Fitting a nanobody to the helices of a Roadblock/LC7 protein

A helical surface that mixes small nonpolar side chains with long charged ones poses a chemical problem: a binder has to cover the greasy parts without stranding a charge away from water. The target here, a bacterial Roadblock/LC7 domain-containing protein, offers such a site to a nanobody. All structures and effects on binding are computed estimates, and none has been tested experimentally.

Target sequence: MGQGNLILREREYEAFQSVLRKLLSEAYAKVVFLVDKNGTLLASAGQTERFDTTSLASLAAGNIAATGGLANLIGEKEFSILFHEGERDNMHISVVADRLILVVIFDRRSSVGLVRLRVRRVSMELETILAAVLEDAGGEAGVIEELTEDDIESLFK

Starting nanobody: QVQLVESGGGLVQAGGSLRLSCVVSGSNFSENGYGWYRQAPGKQRELVAAITNGDVALYVDSVKGRFTISKDNAKKTVYLQMNSLKPEDTADYFCNLITVRNRRGGVWGQGTQVTVSS

Numbering is sequential along each chain, with no antibody scheme applied. Every change is in the nanobody, and each trial is compared with the template, the best design so far.

At the outset, the binder's CDR2 lies against the target's Ala15, Val19, Glu125, Thr128 and Ile129, while CDR3 covers the helical stretch from Glu127 to Leu134. From the framework, Leu47 rests on the target's Ala132 and Asp61 forms a salt bridge with its Arg11.

Trial 1 combines Gly54Arg in CDR2 with Asn102Phe in CDR3. The glycine's backbone hydrogen-bonds to the target's Lys22, while the asparagine has no settled partner. Adding the pair should make binding much weaker, and no reliable complex emerges. Arginine beside a lysine could bring both crowding and repulsion, though the two changes cannot be separated.

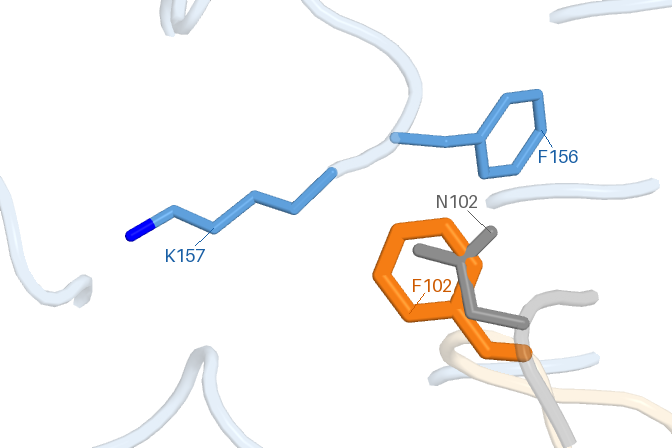
Asn102Phe on the template's pose near the target's Phe156 and Lys157, with the old side chain gray, the new one orange and target residues blue. Only one of the repeated predictions is pictured each time, with dashes for its possible hydrogen bonds; some don't hold up in repeat predictions, and the text doesn't count them.

Trial 2 makes Tyr59His in CDR2, where the tyrosine's backbone hydrogen-bonds to the target's Arg11. With histidine in place, predicted binding is stronger, and this becomes the template. His59 only grazes Arg11, so its own contacts do not explain the gain. The binder may simply settle differently: Val56 picks up the target's Ser18 and Ile98 its Ala132, while Leu58 leaves Ile129.

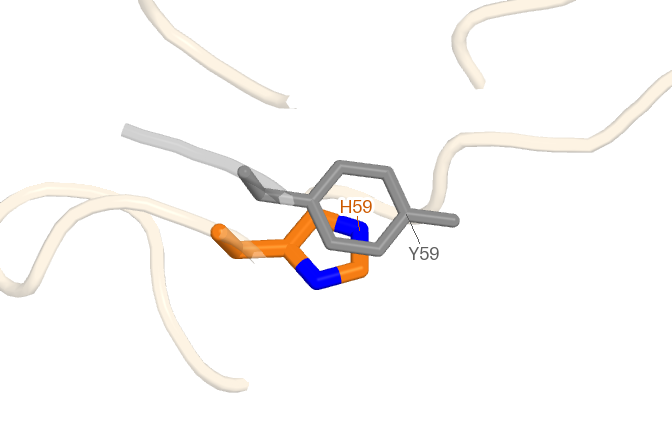
Tyr59His, with no target residue close enough to draw.

Trial 3 pairs Gly33Ala in CDR1 with Arg104Lys in CDR3. The glycine skims the target's Thr128, and the arginine has no lasting contact. The modeled verdict is much worsened binding. Ala33 now presses on Thr128 and the binder shifts, making new contacts but losing those to the target's Ile129 from Thr52, to Glu125 from Asn53 and to Ala131 from Ile98. Since Lys104 stays unengaged, the added methyl is the likelier cause, perhaps acting as a wedge.

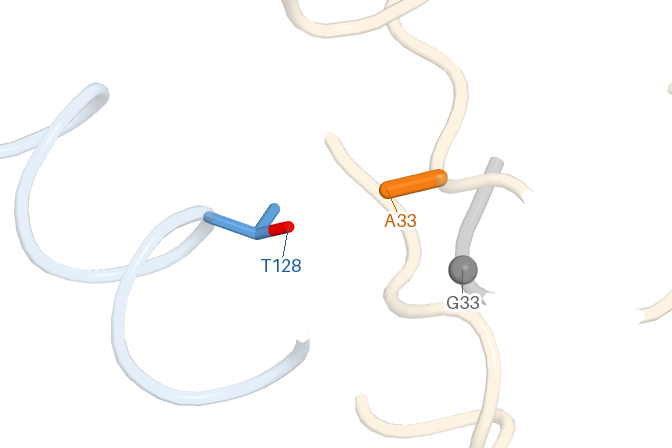
Gly33Ala beside the target's Thr128.

Trial 4 changes the same glycine near Thr128 and the same free arginine, with Gly33Arg and Arg104Leu. In the calculation, these appear to compromise binding severely, leaving no dependable pose. That fits a shortage of room at position 33, although Leu104 may contribute.

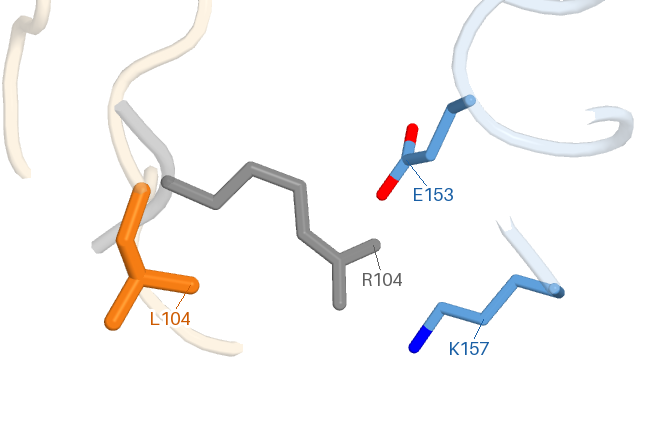
Arg104Leu on the template's pose, near the target's Glu153 and Lys157.

Trial 5 brings Leu58Phe in CDR2 together with Ile98Pro and Asn102Gln in CDR3. Leu58 rests on the target's Ala132, Ile98 covers Thr128, Ala131 and Ala132, and Asn102 is free. Predicted affinity is greatly diminished. Phe58 reaches Arg11, Ala15 and Ile129, but Pro98 keeps only Ala131, and Gln102 just brushes Glu135. The binder moves, gaining framework contacts but breaking the Asp61 salt bridge. Proline may distort the base of CDR3, or the phenyl ring may be too bulky.

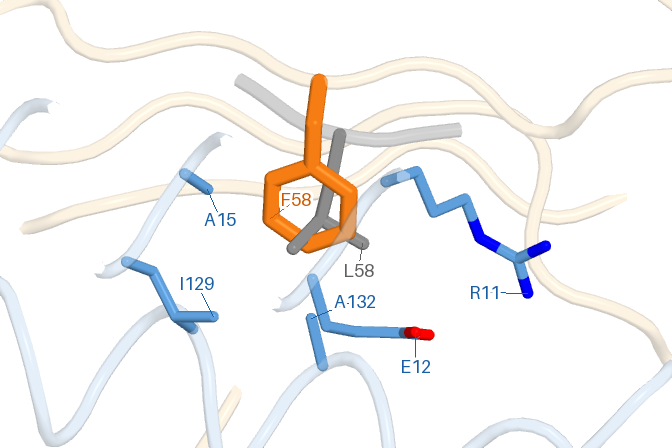
Leu58Phe among the target's Arg11, Glu12, Ala15, Ile129 and Ala132.

Trial 6 is Val56Thr, at a CDR2 valine lying on the target's Ala15, Ser18 and Val19. The computed call is neutral, and the template stands. Threonine, nearly the same shape, keeps Ala15 and Val19 and hydrogen-bonds to Glu125. That bond probably just offsets the loss of the Ser18 contact and of the binder's Gly54 backbone bond to the same glutamate.

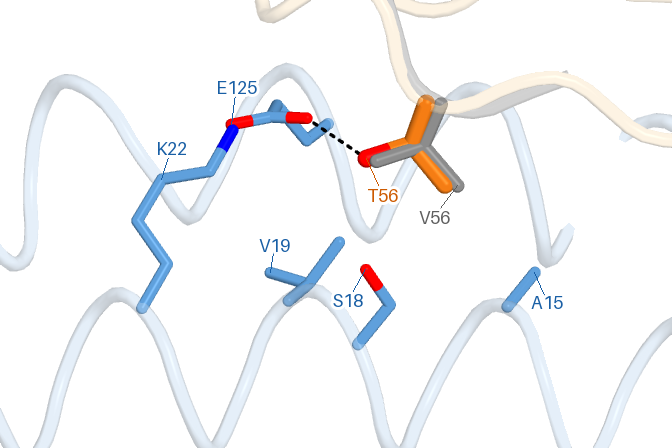
Val56Thr with the target's Ala15, Ser18, Val19, Lys22 and Glu125.

Trial 7 makes Glu31Ile in CDR1, where the glutamate lightly touches the target's Met124. Adding this change should make binding weaker. Isoleucine might seem a natural partner for methionine, but it gets no better hold, and the pose shifts, taking the binder's Ile98 off the target's Ala132. The local contacts do not say why.

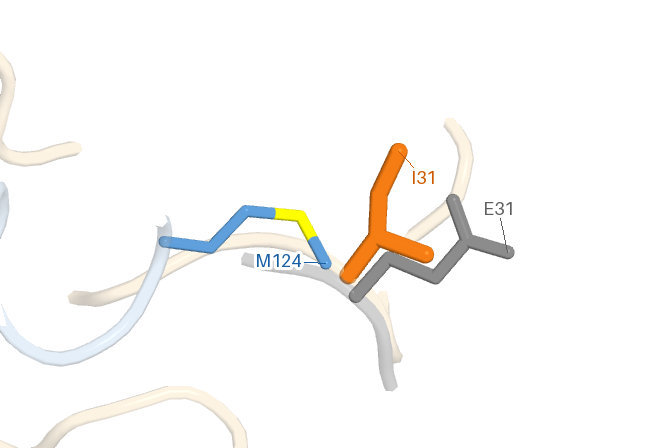
Glu31Ile near the target's Met124.

Trial 8 combines Thr52His, His59Tyr and Asn102Arg. In CDR2, Thr52 hydrogen-bonds to the target's Glu125 and nestles against Thr128 and Ile129, while His59 grazes Arg11; Asn102 has no partner. With these in place, predicted binding is far weaker, with no credible pose. An imidazole probably overfills the threonine's niche, but the trial also undoes the helpful change at 59.

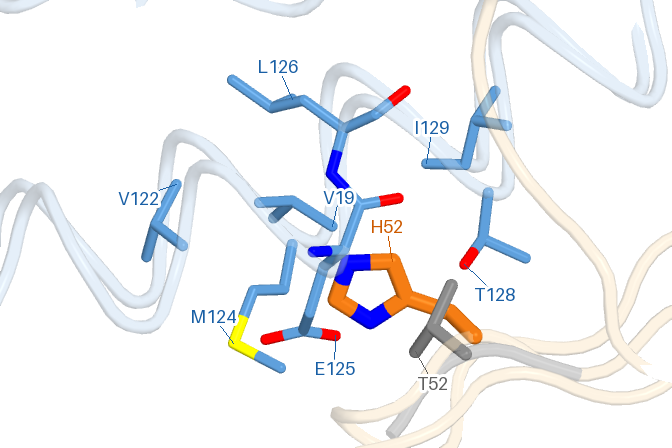
Thr52His on the template's pose, with the target's Val19, Glu125, Thr128 and Ile129 among its neighbors.

Trial 9 tests Leu58Thr alone, replacing the leucine that sits on the target's Ala132. The modeled verdict is a large loss of binding. Thr58 makes only glancing contact with Arg11 and Ala132, and the binder's Ile98 loses Ala132 too. Threonine seems too short and polar to fill this space between helices.

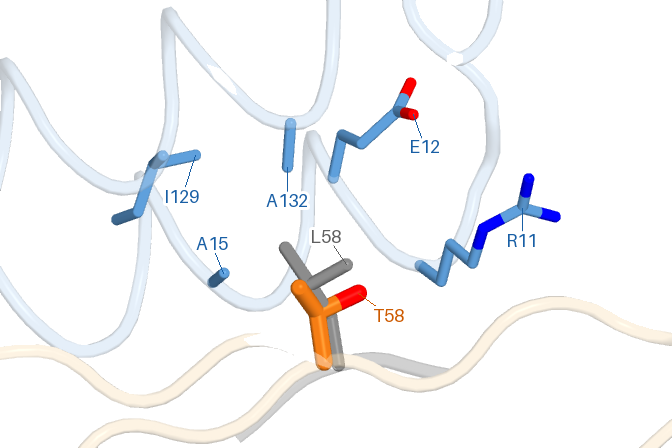
Leu58Thr among the target's Arg11, Glu12, Ala15, Ile129 and Ala132.

Trial 10 joins His59Tyr, at the edge of the target's Arg11, to Ile98Lys, over its Thr128, Ala131 and Ala132. In the model, the pair appears to compromise binding. Tyr59 still only skims Arg11. Lys98 keeps the isoleucine's packing in a shifted pose, adding a backbone hydrogen bond to Thr128 and a salt bridge to Glu135. Restoring tyrosine could account for the loss by itself, and the new polar contacts evidently do not make up for it.

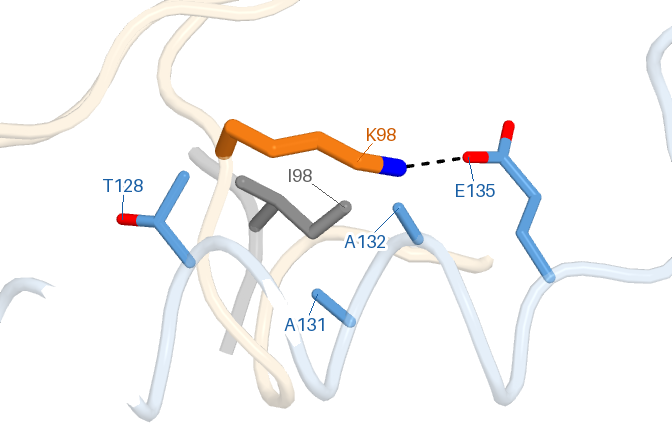
Ile98Lys with the target's Thr128, Ala131, Ala132 and Glu135.

Trial 11 makes Val56Thr, His59Tyr and Ile98Glu, altering the residues that meet the target's Ala15 patch, Arg11 and Ala131 patch, respectively. Predicted affinity falls sharply, and no convincing complex forms. Thr56 is neutral alone and Tyr59 is compatible with docking, so suspicion falls on Glu98, which would put a carboxylate over alanines and near the target's Glu135.

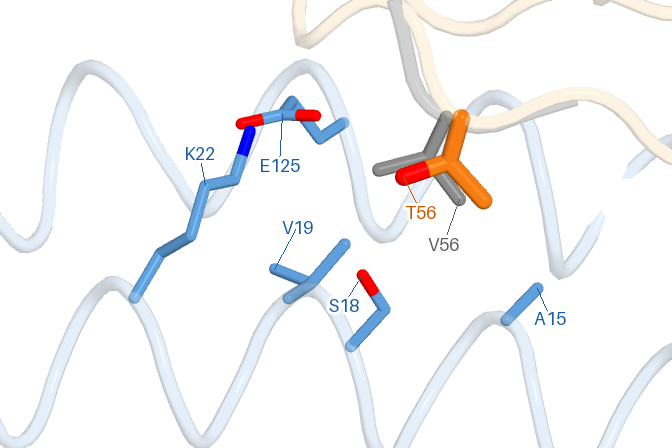
Val56Thr on the template's pose, with the target's Ala15, Ser18, Val19, Lys22 and Glu125.

Trial 12 combines Gly54Ser, Ile98Leu and Arg103Ser. The template's Gly54 backbone bonds to the target's Lys22 and Glu125, Ile98 covers Thr128, Ala131 and Ala132, and Arg103 in CDR3 grazes Glu127. The computed call is unfavorable. Leu98 preserves the packing and Ser103 is unengaged, while Ser54 bonds to Glu125 but gives up Lys22. The binder's Val56 also leaves Ser18, so a disturbed CDR2 turn is a plausible cause.

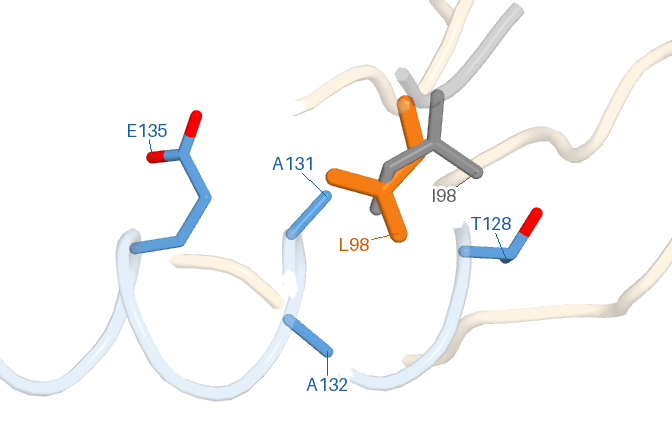
Ile98Leu with the target's Thr128, Ala131, Ala132 and Glu135.

Trial 13 is Arg101Ser, at a CDR3 position with no persistent target contact. Adding it should make binding no different, and it is not kept. Ser101 merely brushes the target's Glu153 and Phe156, suggesting that little depends on this side chain.

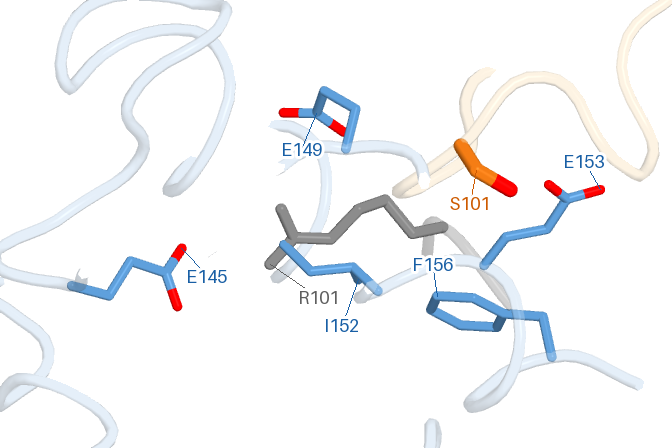
Arg101Ser near the target's Glu145, Glu149, Ile152, Glu153 and Phe156.

Trial 14 makes Asn53Ser and Leu58Ile in CDR2, plus Arg101Ala. Asn53 hydrogen-bonds to the backbone of the target's Glu125, Leu58 rests on Ala132, and Arg101 is free. With these in place, predicted binding is stronger, and all three enter the template. Ser53 gives up the hydrogen bond and Ala101 hardly reaches Glu127, but Ile58 lies against Arg11, Ala15 and Ile129, and the binder's Arg103 gains Leu134. Isoleucine bridging the helices is an attractive explanation, though unproven, since Phe58 reaches the same residues in a much poorer design.

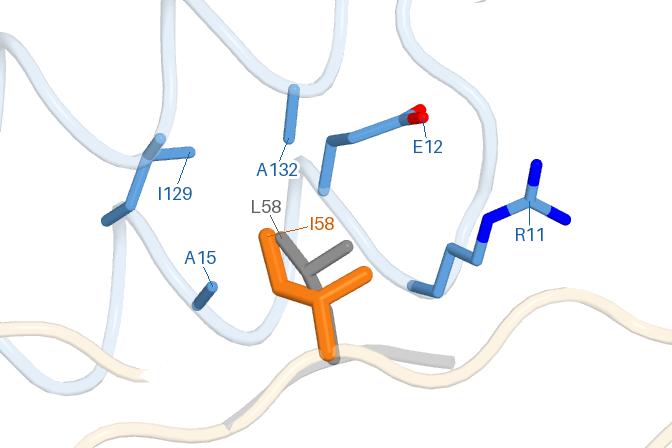
Leu58Ile among the target's Arg11, Glu12, Ala15, Ile129 and Ala132.

Trial 15 combines Val56Ser, His59Phe and Ala101Val. The valine covers the target's Ala15, Ser18 and Val19, while the histidine and alanine lightly touch Arg11 and Glu127. The modeled verdict is much worsened binding. Phe59 and Val101 remain marginal, but Ser56 abandons its patch. As the binder shifts, Thr52 loses the target's Ile129 and Gly54 loses its backbone bonds. Serine lacks the methyl that valine and threonine share, which may matter here, as may the loss of His59.

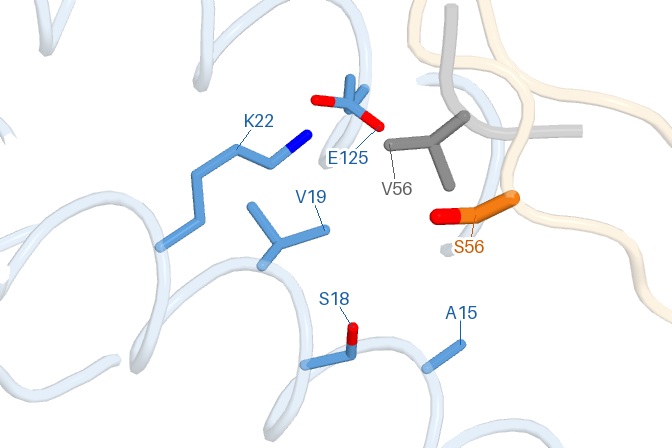
Val56Ser with the target's Ala15, Ser18, Val19, Lys22 and Glu125.

Trial 16 isolates Gly54Asn, at the glycine bonded to the target's Lys22 and Glu125. In the calculation, it appears to compromise binding. Asn54 keeps the Lys22 bond but now only leans on Glu125, and the binder's Arg103 leaves Leu134. Taken with the arginine and serine variants, this suggests that the turn approaches best without a side chain.

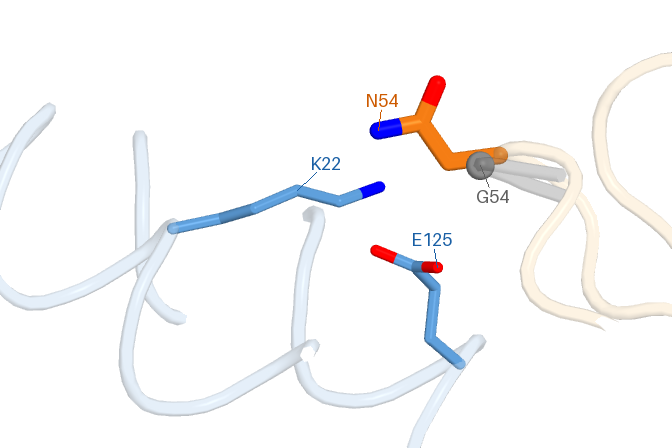
Gly54Asn beside the target's Lys22 and Glu125.

Trial 17 pairs Ile98Leu with Arg103Lys. In this template, Ile98 covers the target's Ala131 and Ala132, and Arg103 lies on Leu134 and Glu135. Predicted affinity improves, and both changes are kept. Leu98 extends the packing to Thr128, while Lys103 has no stable contact. Leucine's different branching may suit this flat helical face, but it also appears in the weaker design of trial 12, so it cannot take sole credit.

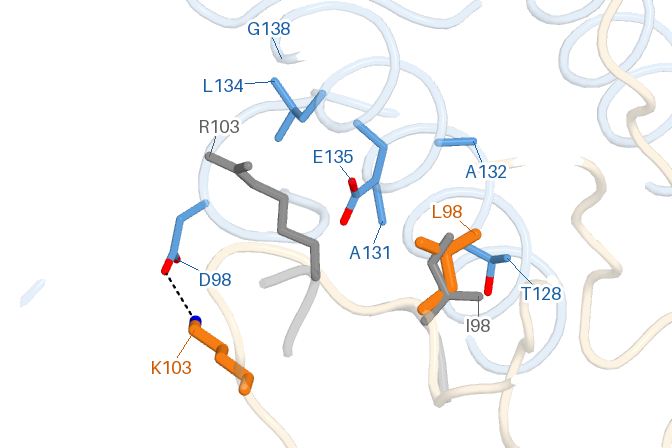
Ile98Leu and Arg103Lys with the target's Asp98, Thr128, Ala131, Ala132, Leu134, Glu135 and Gly138.

That design is the best overall, carrying Asn53Ser, Leu58Ile, Tyr59His, Ile98Leu, Arg101Ala and Arg103Lys. Its interface is modeled with confidence, and it is predicted to bind far better than the starting nanobody.

Final nanobody: QVQLVESGGGLVQAGGSLRLSCVVSGSNFSENGYGWYRQAPGKQRELVAAITSGDVAIHVDSVKGRFTISKDNAKKTVYLQMNSLKPEDTADYFCNLLTVANKRGGVWGQGTQVTVSS

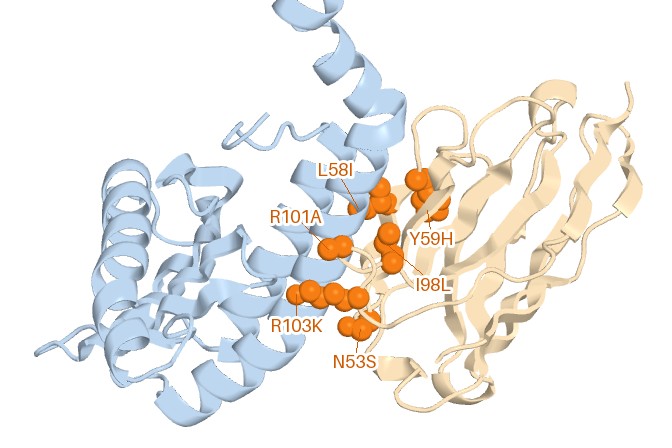
The final complex, with the target pale blue, the binder pale orange and the side chains that differ from the start as orange spheres.

Against this target, the predictions favor modest aliphatic side chains laid across the helices. On the binder, that means valine or the similarly shaped threonine at 56 over the target's Ala15 and Val19, isoleucine at 58 reaching Ala15 and Ile129, and leucine or isoleucine at 98 over Ala131 and Ala132. The binder's Val100 on Leu130 and Leu134 and its Leu47 on Ala132 complete the packing, though neither is varied. Polar anchoring comes from Thr52 to the target's Glu125, the Gly54 backbone to Lys22 and Glu125, and Asp61 to Arg11. Histidine is preferred to tyrosine at 59, while 101 tolerates small residues.

The predictions argue against a side chain at 54, threonine at 58 and isoleucine at 31. Less firmly, since these come only in combinations, they disfavor added bulk at 33 or 52, serine at 56, and proline or glutamate at 98. New hydrogen bonds and salt bridges bring no evident reward of their own, and a close fit that leaves the pose undisturbed seems to matter more.